Mutating an antibody Fv against a DUF4326 domain-containing protein

The starting design was an antibody Fv that sat with both chains across the surface loops of its target, a DUF4326 domain-containing protein. All structures were computed, and each effect came from comparing predicted interfaces rather than from measurement.

Target sequence: MCKVLNAGAVGKRTSATQVYIGHPSTWGNPFVIGRDGSRAEVIAKYRAWIVAQPALVKALDELRGRDLVCWCAPLACHGDVLVDLANRR

Starting design: VH: QLQLQESGPGLVKPSETLTLTCTVSGGSISSGGNFWVWIRQPPGKGLEWIGHIFHSGSTNYNPSLKSRVTVSVDTSKNQFSLKLNSVAATDTALYYCARDFDNGYWSGIDIWGQGTLVTVSS VL: QSALTQPASVSGSPGQSITISCTGTSSDVVNLASVSWYQQHPGKAPELMIYKARYRPSGVSDRFSGSKSGNTASLTISGLQAEDEADYYCSSITLSSILVFGGGTKLTVL

This is the structural model for those sequences.
Amino acid sequence: MCKVLNAGAVGKRTSATQVYIGHPSTWGNPFVIGRDGSRAEVIAKYRAWIVAQPALVKALDELRGRDLVCWCAPLACHGDVLVDLANRR
Amino acid sequence: QLQLQESGPGLVKPSETLTLTCTVSGGSISSGGNFWVWIRQPPGKGLEWIGHIFHSGSTNYNPSLKSRVTVSVDTSKNQFSLKLNSVAATDTALYYCARDFDNGYWSGIDIWGQGTLVTVSS
Amino acid sequence: QSALTQPASVSGSPGQSITISCTGTSSDVVNLASVSWYQQHPGKAPELMIYKARYRPSGVSDRFSGSKSGNTASLTISGLQAEDEADYYCSSITLSSILVFGGGTKLTVL
Repeated sequence: MCKVLNAGAVGKRTSATQVYIGHPSTWGNPFVIGRDGSRAEVIAKYRAWIVAQPALVKALDELRGRDLVCWCAPLACHGDVLVDLANRR
Repeated sequence: QLQLQESGPGLVKPSETLTLTCTVSGGSISSGGNFWVWIRQPPGKGLEWIGHIFHSGSTNYNPSLKSRVTVSVDTSKNQFSLKLNSVAATDTALYYCARDFDNGYWSGIDIWGQGTLVTVSS
Repeated sequence: QSALTQPASVSGSPGQSITISCTGTSSDVVNLASVSWYQQHPGKAPELMIYKARYRPSGVSDRFSGSKSGNTASLTISGLQAEDEADYYCSSITLSSILVFGGGTKLTVL
């Protein structure tokens, strides 16, 4: 099952099946906790924003079936949105 | 307070390899939210991102330099390094190491070394 | 060629507002929300002025503000002062997760 992994727990291993999704990758959340709302609100804003980005929507196929790596895990984050969107049928 | 200091030779001959090291002090290279970055600036010119490394060893590079660049990390020494192969006069520049940070509350390349000038000359 | 285009120079008089643009191609700057702005005085390392297109780090004057519209991000400096004379760089993250800098803008305070 594809999931969001903590970047500190990934270790020195680079894996072709893992994708880093935080800053400074293209998948980073442009919404800032505090300034743009609570953690839950910035995740909701990310979902609404990313579906309006045609190039990123096309690139979601690259995330299908892969574990996503971020500093946020296990806290809720934009990675939860990406797992959902990339693995839809 | 986190600080970064570049070290390495100031003069390198054409076709040789440039090696620079950045020493991180006042914090751990493995701390969350950090990417470790090399940036250069030819005299009188703009900034050029060379690449970055995550403490796991994962890297990404500027496509124009990718064939000649290796960035590495040594967590036990709290250091990361740049190797640039087959240097030419156009590689003469001020080389910076830097931290690219994001903790969800703020982000950016917020800590820079002082820079070290590298001249490529025969 | 940089994926981000800035004017080579801008100028203004003390007390005025000026704006520096940072324009990308649609394929390379699909999320201009990741734009950062840096100020560099001669002989000094760059300093982060704006992150996520619109926010200031602690300690940066509220005379500096950032915005974006379409494929262009903008840095605005209000109440222009002599010490604002510097080079300014934008940066963004491309679709392939490459960080790019704009070519830089020299701000002259007349």

Numbering is sequential along each chain and follows no antibody scheme. The heavy chain covered target Y20, H23, P24 and W71, and its CDR-H3 made a backbone hydrogen bond with target I33. The light chain followed the target loop from P24 to D36 and reached the helical residues W49 and A55. This design was the first reference, the best so far against which a mutant was compared.

What light I93->P was predicted to do to binding was leave it about as it was. Proline in CDR-L3 lay against target P24 and S25, just as isoleucine had. Light T94 and L95 gained hydrogen bonds from their backbones to target T26, perhaps offsetting packing lost elsewhere on target P24, W71 and A55. The mutation was not kept.

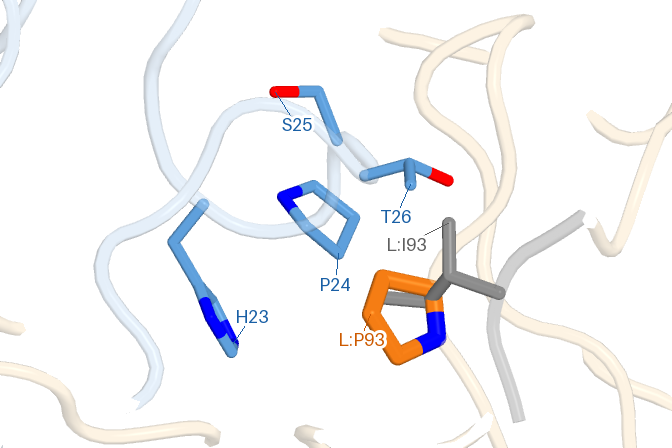
Light I93->P, with the old side chain gray, the new one orange, and target H23, P24, S25 and T26 blue. In every panel, a dashed line is a polar contact in that particular model; the text goes by what most predictions agree on, which may be fewer bonds.

As a result of heavy D100->H/light N31->F, much predicted affinity was lost. The CDR-H3 aspartate had hydrogen bonded to target H23, and the CDR-L1 asparagine had rested against target W49. The larger rings may have crowded these sites, but the mutant could not be placed reliably, and neither mutation could be singled out.

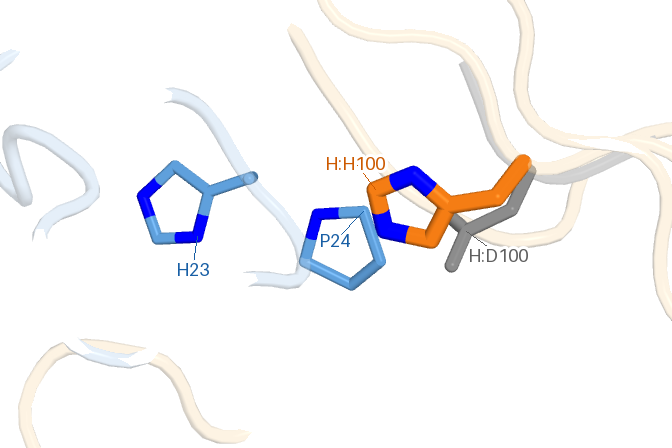
Heavy D100->H beside target H23 and P24.

Heavy S58->Q/light T94->F seemed to hurt predicted binding badly. The original residues had only grazed target T14 and T26, respectively. Glutamine now brushed target Y20, and phenylalanine found no steady partner. The Fv shifted and lost packing on target H23, W71 and A55, suggesting that bulk at the rim had disturbed the wider fit.

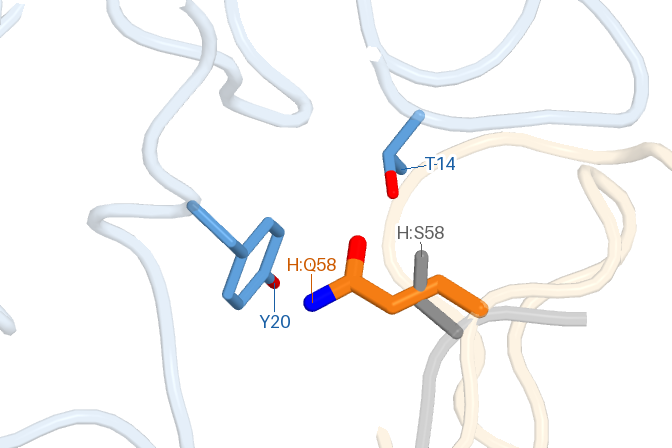
Heavy S58->Q with target T14 and Y20.

With heavy H55->V/light Y51->W, the Fv was expected to bind the target worse. Valine gave up the histidine's contact with target W71. In the light framework, tryptophan lay against target V32 and R35 but did not replace the tyrosine's hydrogen bond to R35. The backbone of light R56 also lost its bond to that arginine, so the new packing was probably a poor trade.

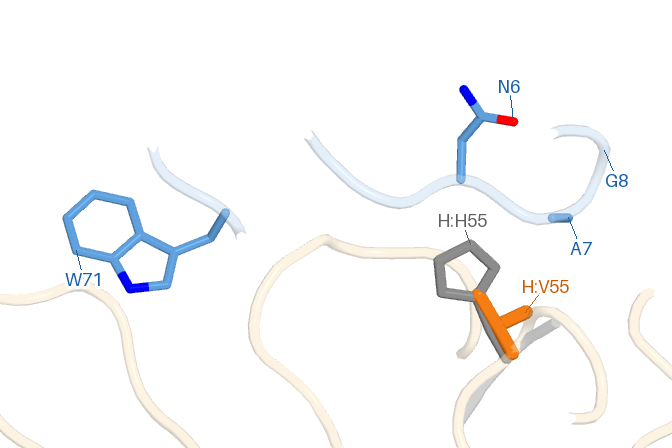
Heavy H55->V near target N6, A7, G8 and W71.

Heavy D100->L alone was strongly unfavorable for predicted binding. Leucine resembles aspartate in shape but cannot make its side-chain hydrogen bond to target H23. No dependable pose emerged to show why the swap cost so much in this background.

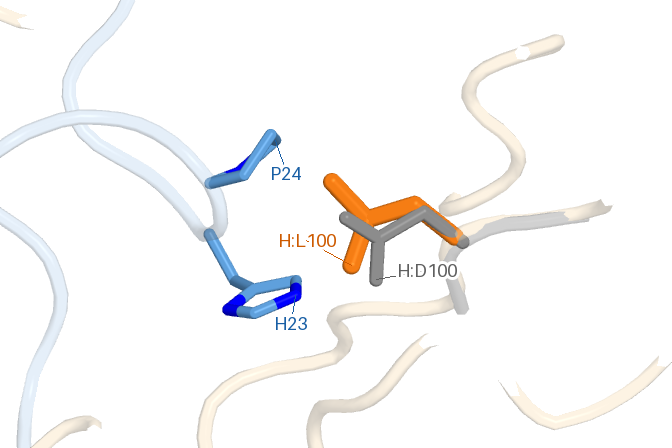
Heavy D100->L laid onto the reference pose, beside target H23 and P24.

What the heavy F101->L mutant did to modelled binding, relative to the reference, was reduce it sharply. This phenylalanine had scarcely reached target H23, and the mutant's placement was uncertain, so the contacts did not explain the loss. The ring may have supported the shape of CDR-H3.

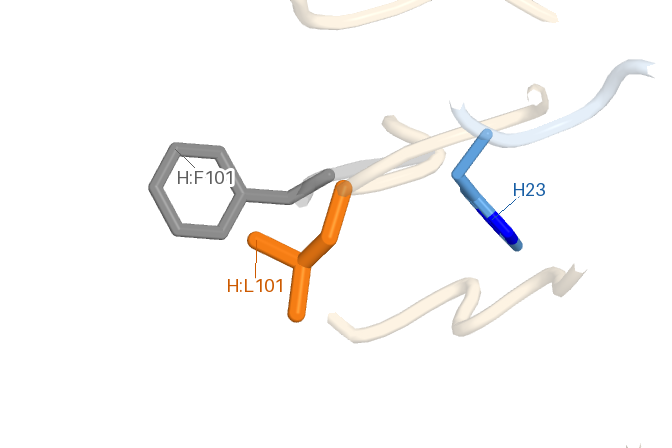
Heavy F101->L superimposed on the reference pose, with target H23.

The computed effect of heavy G33->L/light Y51->Q was to weaken binding. Leucine in CDR-H1 settled against target W71, but heavy H55 lost its own contact with that ring, and light V30 left target A55. Glutamine only skimmed target R35. Both replacements of light Y51 had thus removed its hydrogen bond, a plausible shared cost, though neither was tested alone.

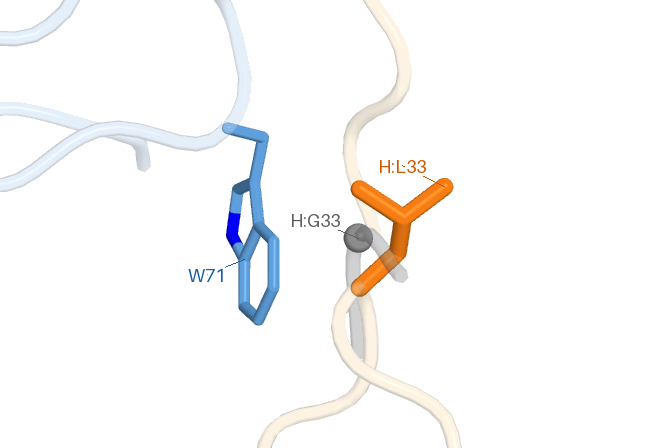
Heavy G33->L next to target W71.

As a result of heavy F35->Y/light V30->T, predicted affinity fell steeply. The CDR-H1 phenylalanine had lain against target Y20 and P24, and the CDR-L1 valine against target A55. Each mutation put a hydroxyl into a packing contact, which can be costly without a hydrogen-bond partner, but there was no trustworthy pose to check this against.

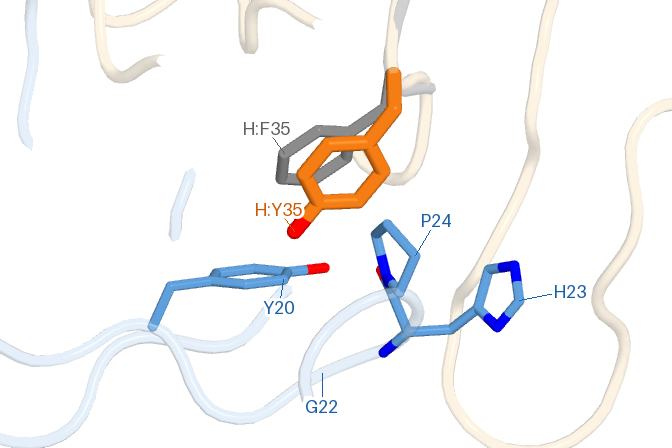
Heavy F35->Y laid onto the reference pose, with target Y20, G22, H23 and P24.

Heavy F35->I/light S34->L seemed to help predicted binding. Isoleucine kept the contact with target P24 and exchanged Y20 for H23, while heavy F54 picked up target Y20. The CDR-L1 serine had made no steady contact, whereas leucine reached target T26, G28 and P30. Covering that stretch of loop with a nonpolar side chain was a likely benefit, although the two contributions could not be separated. This mutant became the reference.

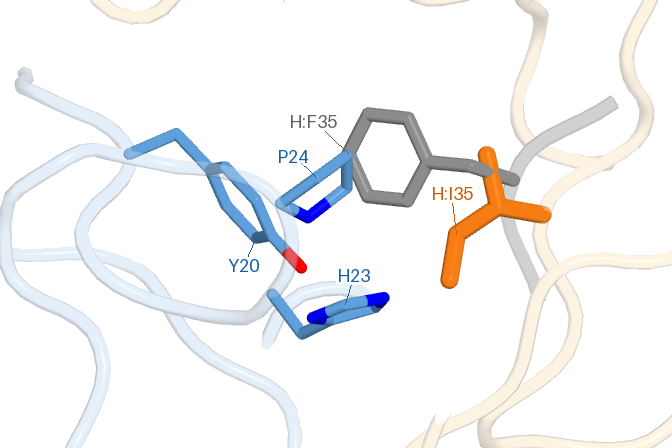
Heavy F35->I among target Y20, H23 and P24.

With heavy D100->T added, the Fv was expected to bind far worse. In the new reference, aspartate still touched and hydrogen bonded to target H23. The short, beta-branched threonine may have neither preserved that bond nor offered enough packing in its place, but its complex was too uncertain to tell.

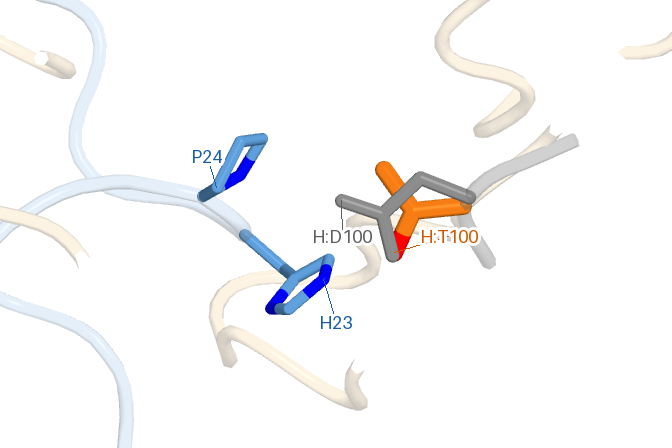
Heavy D100->T superimposed on the reference pose, near target H23 and P24.

Heavy D100->L, made this time in the new reference, was favorable for predicted binding. Leucine traded the hydrogen bond for packing against both target H23 and P24. Heavy I35 moved from those residues to target Y20, while heavy F54 and S56 gained contacts with target A7 and G11, respectively. The same mutation had been very damaging in the starting design, so its value depended on the intervening pair. Perhaps the smaller residue at heavy 35 left room for leucine against the target proline. It was carried forward.

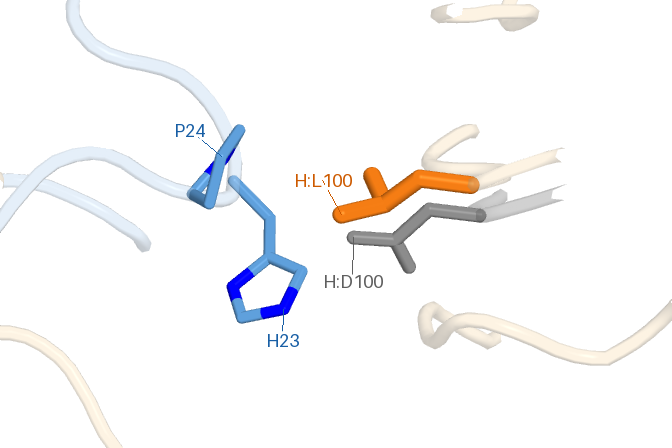
Heavy D100->L with target H23 and P24.

What heavy G104->E/light I93->V did to modelled binding was improve it. Glutamate retained the glycine's backbone hydrogen bond with target I33, and added packing on target I33 and C72 and a salt bridge to the helical R39. Nearby, heavy D102 gained a hydrogen bond to target Y20 and contact with W71. Valine still covered target P24, S25 and T26 but no longer reached H23. The glutamate offered the more obvious explanation, though it was never isolated. Both mutations entered the reference.

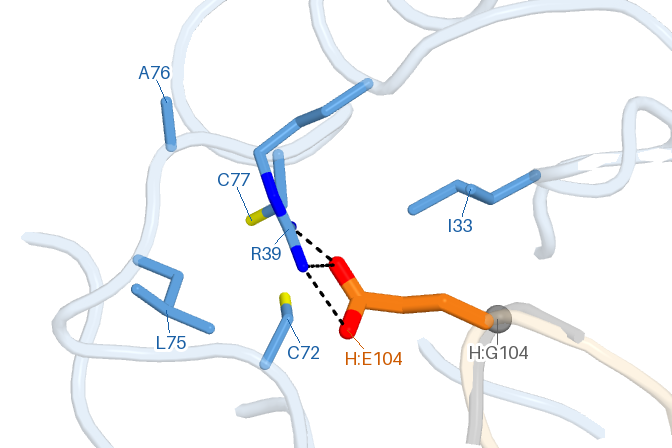
Heavy G104->E with target I33, R39, C72, L75, A76 and C77.

The computed effect of light N31->M/light K52->H was to leave binding about the same. Methionine exchanged a hydrogen bond to the target T26 backbone for packing on T26 and L56. Histidine lost the lysine's bond to the target N29 backbone and its contact with V32, but hydrogen bonded to target H23 and the P30 backbone. Gains and losses apparently balanced, and the reference stood.

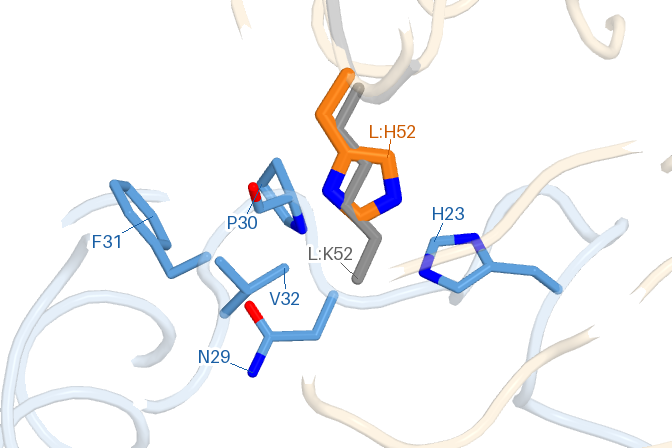
Light K52->H beside target H23, N29, P30, F31 and V32.

As a result of heavy D102->Q/heavy S107->L, a great deal of predicted affinity was lost. The aspartate had hydrogen bonded to target Y20 and the H23 backbone while touching H23 and W71. The longer, neutral glutamine kept only the packing on H23, which leucine also contacted, as serine had. Losing the aspartate's network was a likely cause, although crowding by leucine could have contributed.

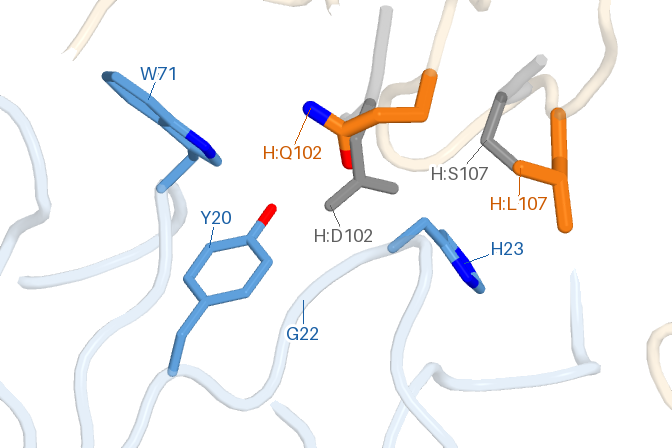
Heavy D102->Q/heavy S107->L with target Y20, G22, H23 and W71.

Light A33->F/light L95->D seemed to hurt modelled binding severely. Alanine had fitted against target P30 and W49, and leucine against the helical target residues A55 and A59. The mutant had no convincing placement. A ring may have been too large for the first site, and a carboxylate ill suited to the nonpolar second.

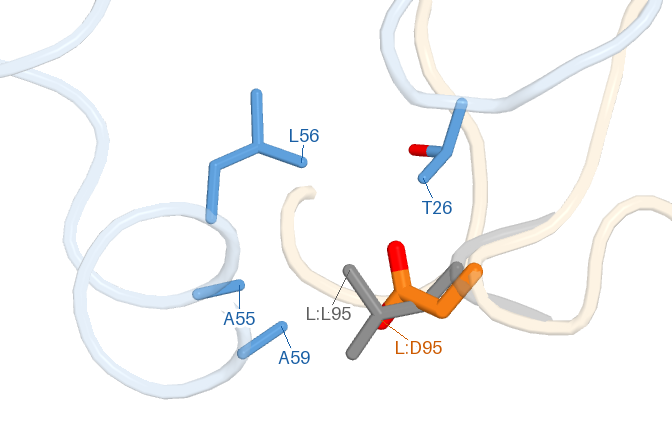
Light L95->D laid onto the reference pose, with target T26, A55, L56 and A59.

With light V29->D/light L34->T, the Fv was expected to bind much worse. Valine had made only glancing contact with target A55, while leucine had covered target G28 and P30. Threonine may have been too short and polar to do the same, or aspartate may have unsettled CDR-L1. Without a reliable pose, both remained guesses.

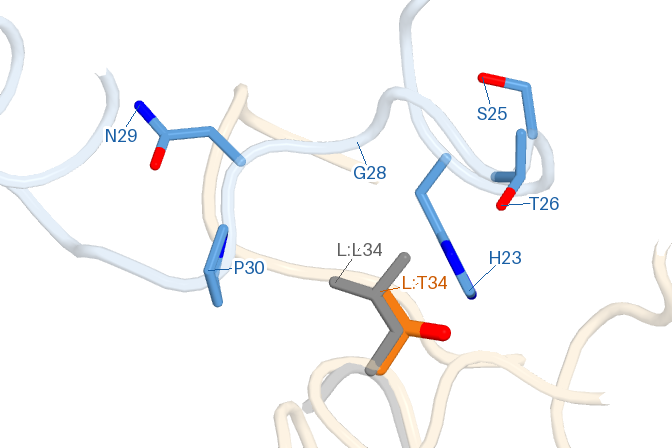
Light L34->T superimposed on the reference pose, near target H23, S25, T26, G28, N29 and P30.

Light R54->K/light S97->R was strongly unfavorable for predicted binding. The CDR-L2 arginine had formed a salt bridge with target D36, and the CDR-L3 serine had tucked against target S25 while bonding to the T26 backbone. Lysine kept the charge with a different geometry, and arginine may not have fitted the serine's space. The complex was too poorly defined to decide.

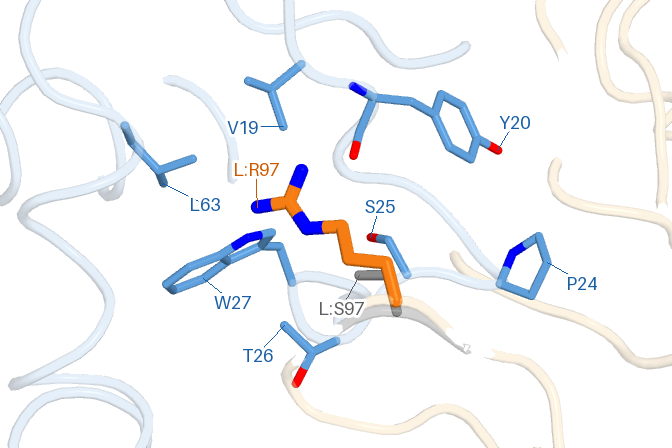
Light S97->R laid onto the reference pose, with target residues including P24, S25, T26 and W27.

What heavy G32->M/heavy E104->W did to modelled binding was reduce it greatly. Methionine rested on target W71, which glycine had hardly touched. Tryptophan preserved the backbone bond to target I33 and the packing on I33 and C72, but lost the salt bridge to R39. Heavy F54 also left target A7, and heavy S58 lost its bond to the target R13 backbone. This suggested that the charge mattered, though the methionine could have shared the blame.

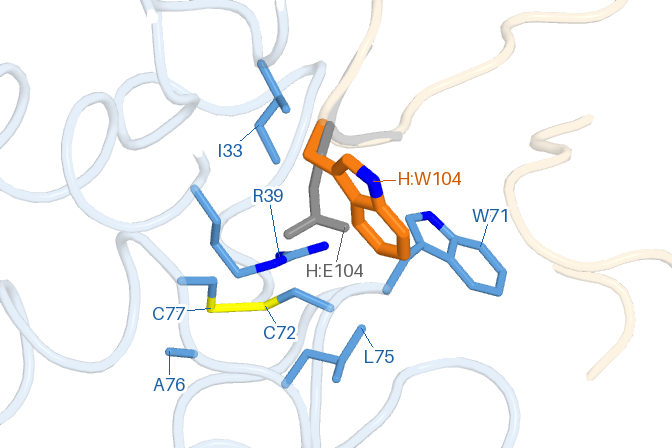
Heavy E104->W among target I33, R39, W71, C72, L75, A76 and C77.

The best design overall carried heavy F35->I/D100->L/G104->E and light S34->L/I93->V. Its interface was modelled with confidence, and it was predicted to bind far better than the start.

Final design: VH: QLQLQESGPGLVKPSETLTLTCTVSGGSISSGGNIWVWIRQPPGKGLEWIGHIFHSGSTNYNPSLKSRVTVSVDTSKNQFSLKLNSVAATDTALYYCARLFDNEYWSGIDIWGQGTLVTVSS VL: QSALTQPASVSGSPGQSITISCTGTSSDVVNLALVSWYQQHPGKAPELMIYKARYRPSGVSDRFSGSKSGNTASLTISGLQAEDEADYYCSSVTLSSILVFGGGTKLTVL

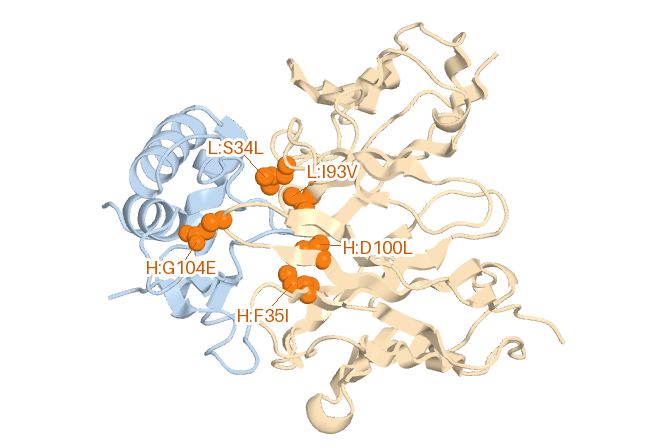
The whole final complex, with the target pale blue, the Fv pale orange and the side chains that differ from the start as orange spheres.

The predictions favored aliphatic side chains along the target stretch from Y20 to P30: isoleucine at heavy 35, leucine at heavy 100 and light 34, and a compact nonpolar residue at light 93. Leucine at heavy 100 was favored only with heavy I35 and light L34 in place. Around this core, the preferred design used acidic CDR-H3 residues, with heavy D102 bonding to target Y20 and the H23 backbone and heavy E104 pairing with target R39. It also kept light Y51 and R54 as polar partners for target R35 and D36.

The changes to avoid, mostly judged from paired mutations, were polar replacements at heavy 35 and light 34 and 95, extra bulk at heavy 58 and light 33 and 97, and loss of the acids at heavy 102 and 104. Single mutants argued against threonine at heavy 100 and for keeping the ring of heavy F101, however little of the target it touched.